The target was the ParE toxin of the parDE type II toxin-antitoxin system from Weeksellaceae.

Target sequence: MFEIIWENQASEEFLEILEYWNNHNGSNSYSRKLFVEIKEAEELLEKNPEAGSETNFKKVKRLIILDNFSLFYTVSKKENYIYILSIWDNRRNPNLLNFK

Starting nanobody, numbered sequentially along the chain: QVQLQESGGGLVQAGGSLRLSCAVSGSTSDIFVIGWYRQAPGKQREFVASIYEFDYLVYRDSVKGRFTISRDNAKNTVYLQMNSLKPEDTAVYYCNAETYKKKRGRSFQSYWGQGTQVTVSS

Folding the sequences together gives this model.
């Protein structure tokens, strides 16, 4: 099974999403749904690193989360790692998407 | 089952500090977030701060820079350090923990303490 490694950009993006929803709600109800879906996506990728779709970025794959978010990742078969590069809200301007 | 016990509330003058504690016991392995919420009379309960797995710390905008959430895993205790307190911070503060079990149907459970009163006088 592959090990999931979160790059700093992805971790920061995840934190920003959690902060936004918690500040606009009196509960964790929206943020918990995203958190759970992310954990389940990690489990899927650990067992099947090729589950995501190809992208225009070299060696980068994409998995759709909650219809509105993309989880961008890359696979290192040599290390048995999956690097999570970004969580992206698909409603944002796609020209702003970059890694590092 | 998870049990939460808050302590550290009290009366303090504006500009002062308090440290709230939430002692966590029971079946803690499935907890993915512990946090603080507050409720003033006649108002809806509002988020204050949370600590997620892997030490993601999330704050309400109005308390950023004044409040700090932290945990001591050896004591199974989560803290809320409240500095530069304002009368608007007066509320009952509740500790909350959320668990997630992946088994059939994915189940969440939410646990709440009884609350501790914080009163900030001008």
């Amino acid at each position: 099974m592959f090990e999931i490694i979160w790059e700093n950009q992805a971790s920061e993006e995840f934190l920003e999403i959690l902060e936004y929803w918690n500040n606009h709600n009196g509960s964790n109800s929206y943020s918990r749904k995203l958190f759970v879906e992310i954990k389940e996506a990690e489990e899927l990728l650990e067992k099947n690193p090729e589950a995501g779709s190809e992208t225009n970025f070299k060696k980068v794959k994409r998995l759709i989360i909650l219809d509105n978010f993309s989880l961008f990742y890359t696979v290192s078969k040599k290390e048995n790692y999956i690097y999570i590069l970004s969580i992206w809200d698909n409603r944002r301007n796609p020209n702003l998407l970059n890694f590092k | 089952q998870v049990q939460l016990q808050e302590s550290g509330g009290g009366l303090v003058q504006a500009g002062g500090s308090l440290r709230l504690s939430c002692a966590v016991s029971g079946s803690t392995s499935d907890i993915f977030v512990i946090g603080w919420y507050r409720q003033a009379p006649g108002k809806q309960r509002e988020f204050v701060a949370s600590i997620y797995e892997f030490d993601y710390l999330v704050y309400r905008d109005s308390v950023k820079g004044r409040f700090t959430i932290s945990r001591d895993n050896a004591k199974n205790t989560v803290y809320l350090q409240m500095n530069s307190l304002k009368p608007e911070d007066t509320a009952v503060y509740y500790c909350n923990a959320e668990t997630y079990k992946k088994k059939r149907g994915r189940s969440f459970q939410s646990y709440w303490g009884q609350g501790t009163q914080v009163t900030v006088s001008s």

Nothing here was measured by experiment; all structures and effects on binding are computational predictions.

The mutation R to K at position 106, in the binder's CDR3, was predicted to be binding-neutral. The arginine had formed salt bridges with the target's helical residues E37 and E40, whereas lysine kept only the one to E40. A positive charge facing this acidic patch apparently sufficed without the broader guanidinium group. The starting design remained the reference.

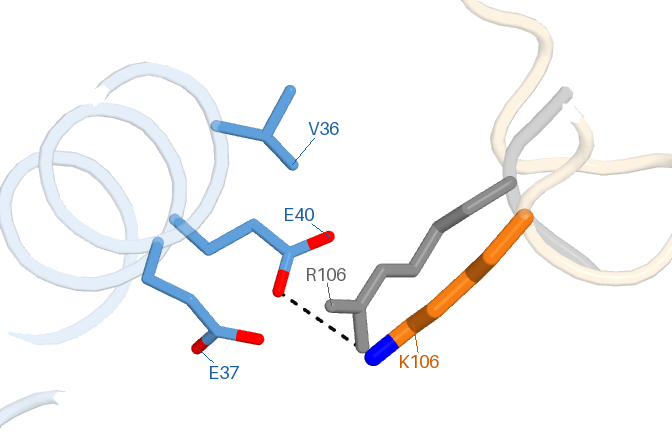
R to K at position 106, with the old side chain in gray, the new one in orange and the target's V36, E37 and E40 in blue. Throughout, dashed lines are the polar contacts of just the one model drawn; the text follows the consensus of the predictions, so the two can differ.

S to R at position 50, in CDR2, left the nanobody a weaker predicted binder. The serine had only grazed N28 in the target's loop, and the mutant could not be placed reliably on the toxin. A long, charged side chain probably had too little room there.

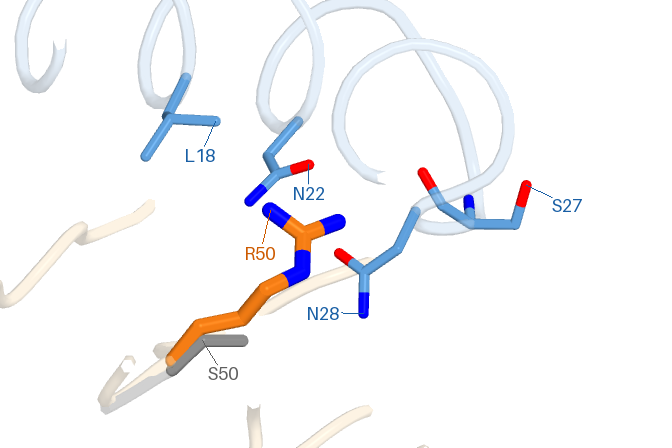
S to R at position 50, overlaid on the reference pose, with target residues L18, N22, S27 and N28.

Y to R at position 52, also in CDR2, was evaluated for its effect on binding, and the computed call was unfavorable. The tyrosine had rested against the target's L18 and F35 and hydrogen-bonded to N22 and S31. With arginine, no dependable binding mode emerged, perhaps because a flexible cation was a poor substitute for a ring on this hydrophobic surface.

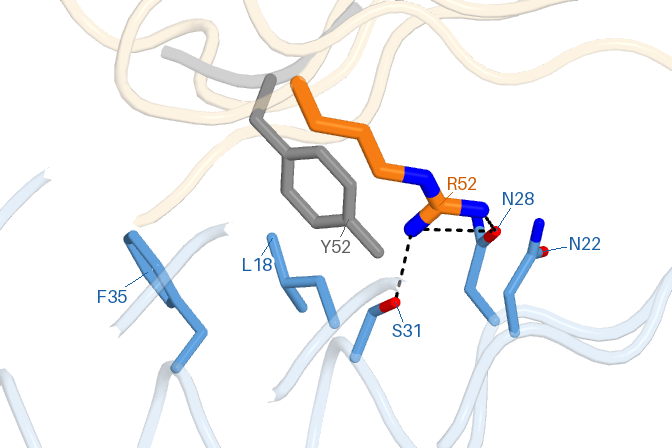
Y to R at position 52, beside target residues L18, N22, N28, S31 and F35.

Y to R at position 100, in CDR3, was a predicted loss for binding. The tyrosine had covered the target's V36 and hydrogen-bonded to E40. Arginine could in principle have paired with that glutamate, yet the modelled complex became uncertain, suggesting that charge alone could not replace the ring's nonpolar contact.

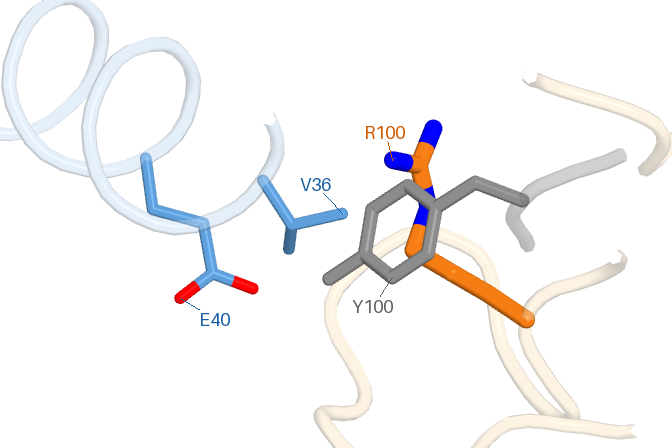
Y to R at position 100, with the target's V36 and E40.

Y to F at position 59, in CDR2, gave what was expected to be an equally good binder. This residue hydrogen-bonded to the target's N23 through its backbone both before and after the mutation, which would explain why the hydroxyl was dispensable. The reference still carried none of the mutations.

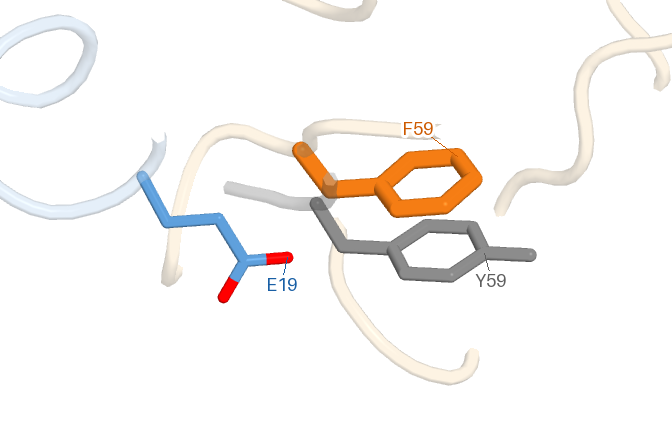
Y to F at position 59, near the target's E19.

For S to E at position 110, in CDR3, the predicted effect on binding was favorable, and the mutant became the reference. Neither side chain touched the target consistently. Elsewhere, the binder's framework residue F47 gained contact and a backbone-to-backbone hydrogen bond with the target's G26. The binder's F54 also replaced E53 as the partner of the target's K39, but that exchange had occurred in the neutral mutants too. Direct contacts did not explain the gain, although attraction to the target's nearby R32 may have contributed.

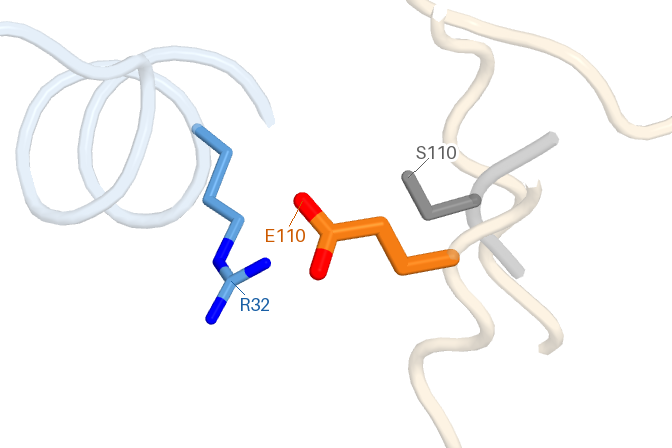
S to E at position 110, with the target's R32.

V to A at position 58, in CDR2, was computed to be a loss for binding. In the new reference, valine sat against L18, E19 and N22 on a target helix; alanine reached only E19. The binder's F47 also lost its hold on the target's G26. Removing the valine's methyl groups probably left a gap in the interface.

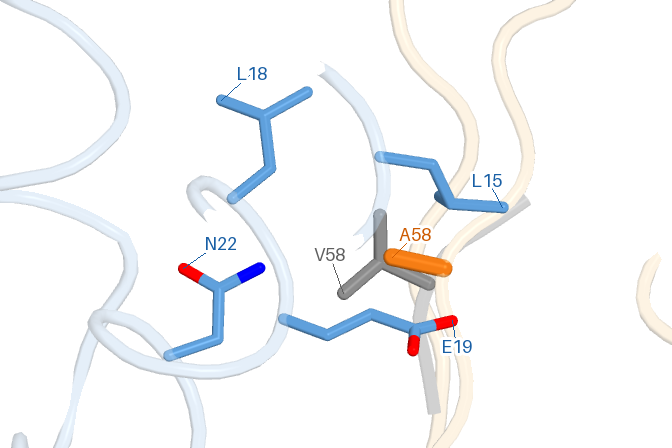
V to A at position 58, facing target residues L15, L18, E19 and N22.

F to W at position 32, in the binder's CDR1, left predicted binding about as strong as before. Tryptophan lay against the target's R32 and F35 just as phenylalanine had. The site seemed to accommodate a larger ring without rewarding it, and phenylalanine was kept.

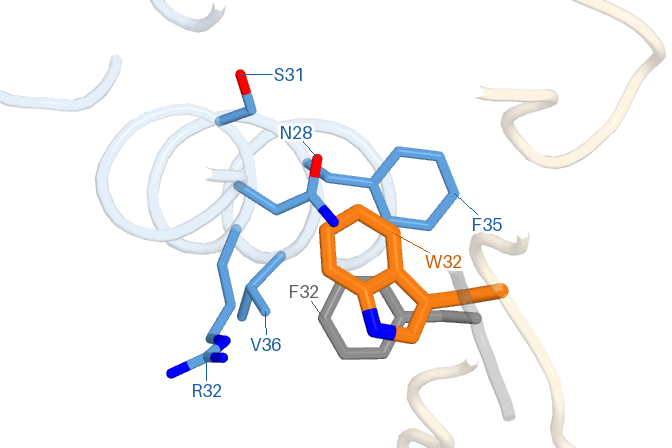
F to W at binder position 32, with target residues N28, S31, R32, F35 and V36.

Y to L at position 52 was assessed next, and the prediction was strongly unfavorable. In place of the tyrosine's contacts with the target's L18 and F35 and its hydrogen bonds to N22 and S31, the mutant offered no trustworthy arrangement at all. Hydrophobicity alone appeared insufficient: leucine lacks the reach and flat face of the ring, as well as the hydroxyl.

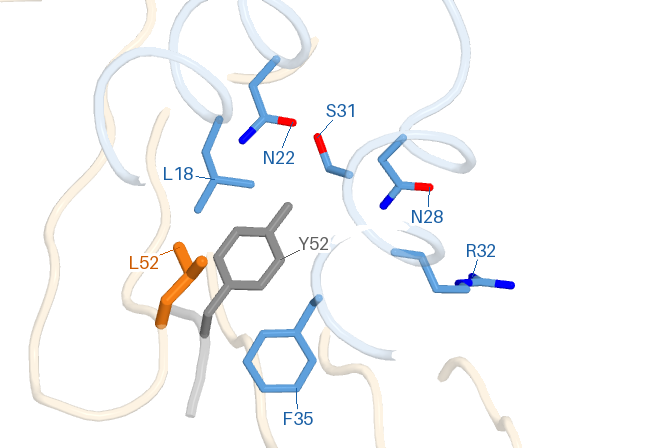
Y to L at position 52, among target residues L18, N22, N28, S31, R32 and F35.

V to T at position 58 was binding-neutral in the model. Threonine, branched like valine and nearly the same size, preserved the contacts with the target's L18 and E19 and met N22 with a hydrogen bond. Shape therefore seemed to matter more than polarity at this partly polar site. Valine stayed in the reference.

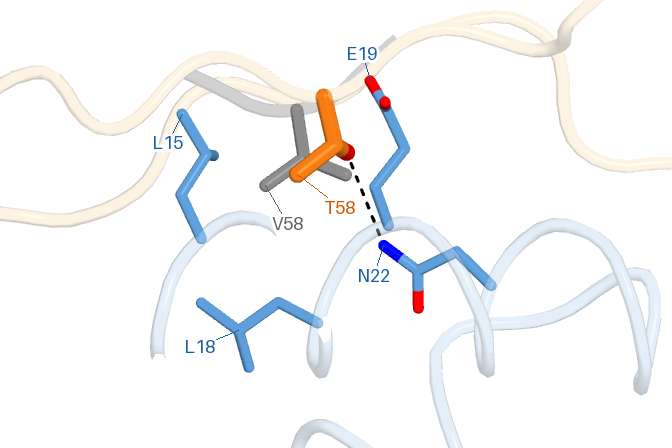
V to T at position 58, facing target residues L15, L18, E19 and N22.

F to R at position 108, in CDR3, made the nanobody a weaker binder by prediction. Phenylalanine had lain across the target's R32 and V36, while arginine retained only V36. The binder shifted on the toxin, its F32 parting from the target's R32 and its framework Y37 losing contacts with the S27–N28 loop segment. An aromatic face can associate with an arginine, whereas another positive charge was probably repelled.

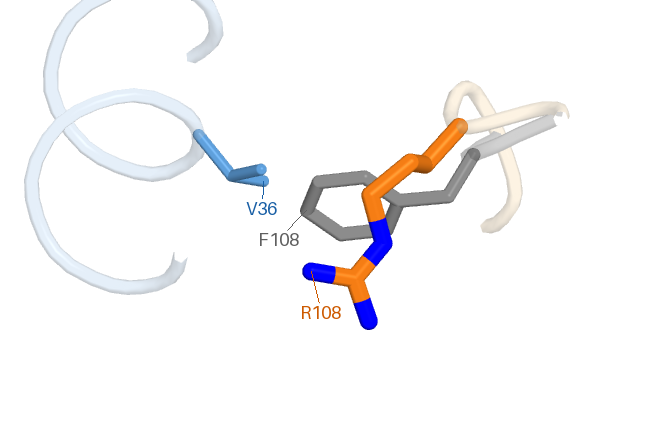
F to R at position 108, near the target's V36, with the old binder overlaid on the new pose.

When V to Y at position 58 was evaluated, the computed verdict was strongly unfavorable. Valine had fitted against the target's L18, E19 and N22, but the tyrosine mutant found no well-defined position on the toxin. The ring was probably too large for a space that suited valine and threonine.

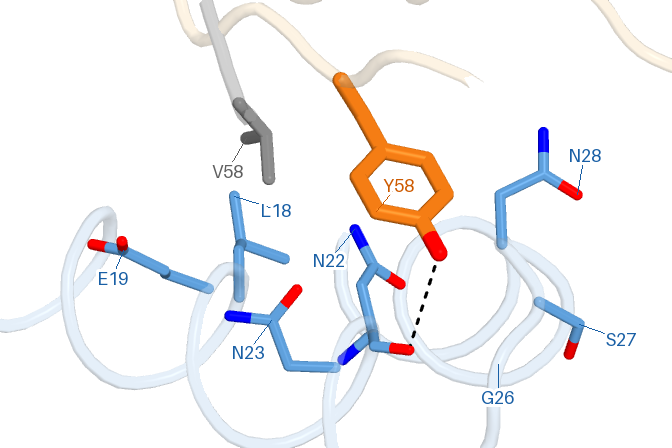
V to Y at position 58, with target residues L18, E19, N22, N23 and G26 to N28.

E to S at position 98, in CDR3, was a large predicted gain for binding, and this mutant, which retained E110, became the reference. The glutamate had hydrogen-bonded to the target's N28 and formed a salt bridge with R32. Serine hydrogen-bonded to R32 instead, and the binder's E110 now supplied the salt bridge. The binder's Y52 also settled against the target's S31 while losing its hydrogen bond to N22. The smaller residue may have relieved crowding or the cost of burying a carboxylate, with E110 preserving the charge pairing.

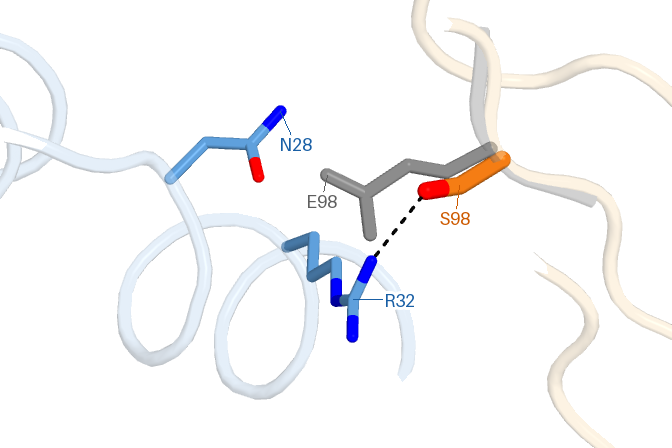
E to S at position 98, with the target's N28 and R32.

Y to L at position 52, repeated in this new background, produced a much weaker predicted binder. The tyrosine now contacted the target's L18, S31 and F35 and hydrogen-bonded to S31, and once again the leucine mutant had no reliable binding mode. The improvement in CDR3 apparently could not compensate for the loss of this residue.

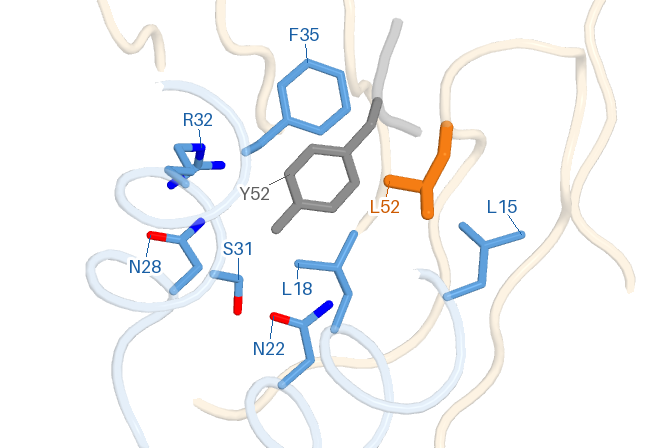
Y to L at position 52, with target residues L15, L18, N22, N28, S31, R32 and F35.

For Y to M at position 56, in CDR2, the computed call on binding was neutral. Methionine covered the same hydrophobic target residues as tyrosine, namely F14, L15, L18 and F35, although the binder's Y37 and F47 rearranged their contacts around the target's loop. A long nonpolar side chain seemed to serve as well as a ring here. Tyrosine was retained.

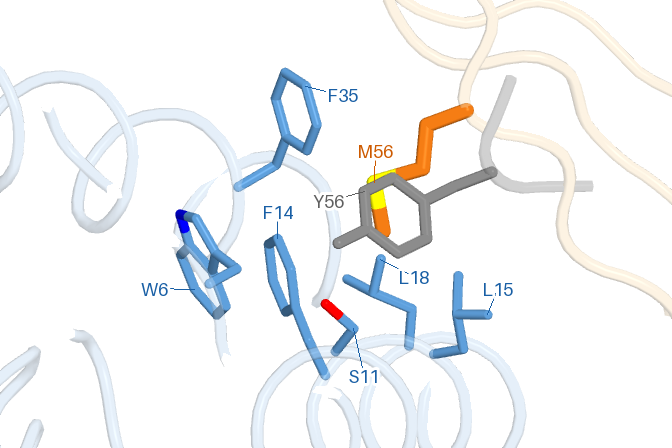
Y to M at position 56, with target residues W6, S11, F14, L15, L18 and F35.

Y to S at position 56 was a large loss for predicted binding. Of the target's F14, L15, L18 and F35 patch, serine only brushed L15, and the binder's Y52 lost some contact with the target's S31. Taken with the methionine mutant, this suggested that the position needed enough nonpolar bulk to cover the patch.

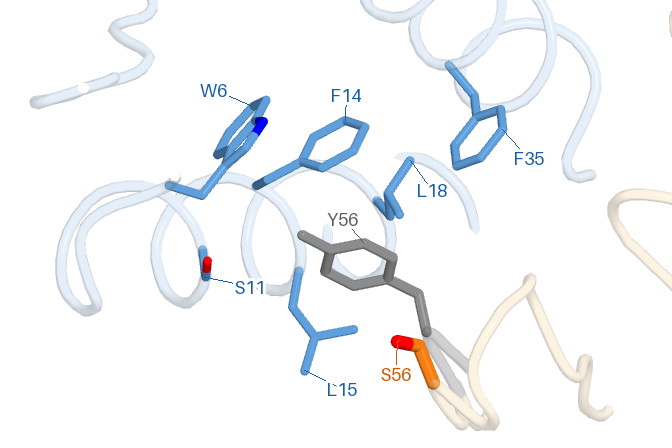
Y to S at position 56, with target residues W6, S11, F14, L15, L18 and F35.

V to F at position 58 left the nanobody a much weaker binder in the model. Phenylalanine kept the target's L18 and E19 and reached L15, but gave up N22. Its neighbors suffered as well: the binder's Y52 lost contact with the target's L18 and S31, and Y56 with F14. The ring probably wedged the surfaces apart, consistent with the result for tyrosine at this position.

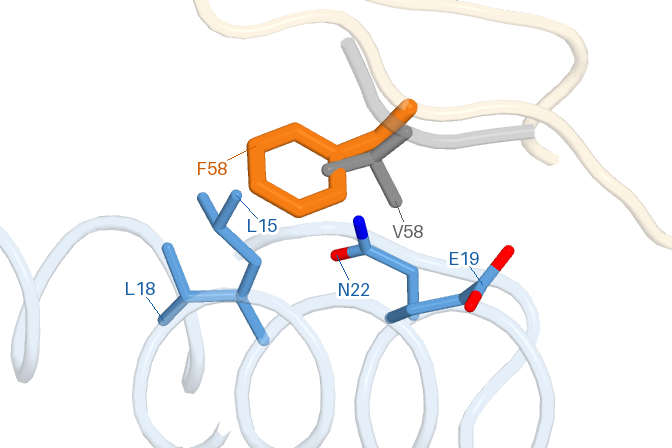
V to F at position 58, facing target residues L15, L18, E19 and N22.

Y to F at position 52 was evaluated, and the predicted effect was favorable, making this mutant the reference. Phenylalanine gave up the hydrogen bond to the target's S31 but stayed against L18, S31 and F35 and added R32. The binder's S50 gained a hydrogen bond to the target's N28 as Y37 lost one. Set beside the arginine and leucine mutants, this implied that the ring was the valuable part, while the hydroxyl may have been costly to bury.

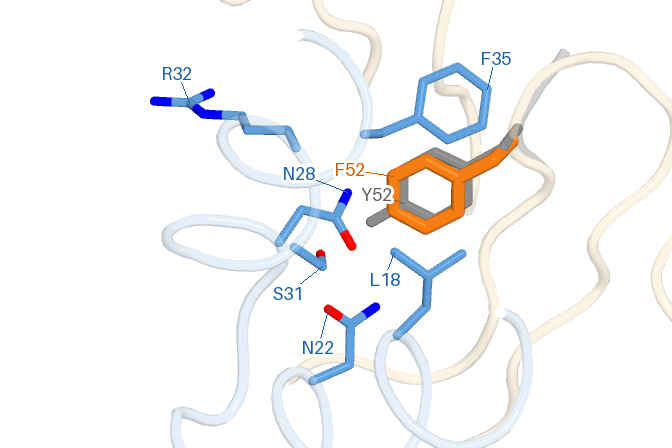
Y to F at position 52, among target residues L18, N22, N28, S31, R32 and F35.

This last reference was the best design overall. It combined S to E at position 110, E to S at position 98 and Y to F at position 52, and it was predicted to bind far better than the starting nanobody, with a confidently modelled interface.

Final sequence: QVQLQESGGGLVQAGGSLRLSCAVSGSTSDIFVIGWYRQAPGKQREFVASIFEFDYLVYRDSVKGRFTISRDNAKNTVYLQMNSLKPEDTAVYYCNASTYKKKRGRSFQEYWGQGTQVTVSS

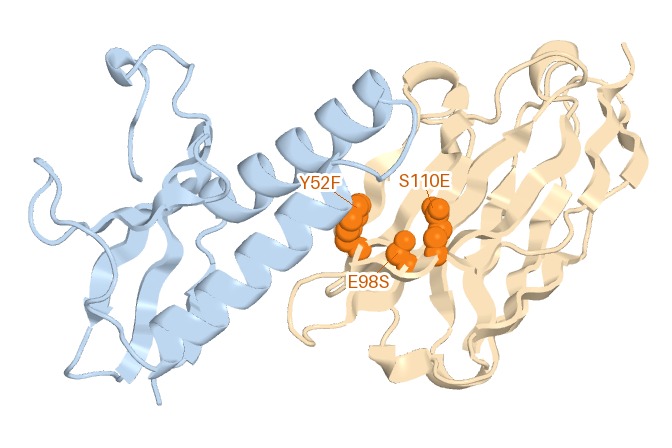
The whole final complex, with the target in pale blue, the binder in pale orange and the side chains that differ from the start as orange spheres.

The predictions favored a binder whose CDR2 fitted closely over the target's helical hydrophobic surface of F14, L15, L18 and F35. Position 52 needed an aromatic ring, preferably phenylalanine; position 56 needed nonpolar bulk, from tyrosine or methionine; and position 58 needed a small branched residue, valine or threonine.

Around the target's R32 and V36, the predictions favored aromatic residues at binder positions 100 and 108, either phenylalanine or tryptophan at 32, and serine at 98 with glutamate at 110 to engage the arginine. Arginine or lysine at 106 suited the target's acidic patch around E40. The binder's Y37 and F47 against the target's loop, K64 paired with E19, and K102 paired with E43 also belonged to the modelled interface, but were never mutated.

The changes to avoid, according to the predictions, were arginine at 50, 52, 100 or 108, leucine at 52, serine at 56, and either alanine or an aromatic ring at 58. Fit appeared to count for more than any individual polar bond, since the mutations at 98 and 52 each surrendered one at the mutated residue and still improved computed binding.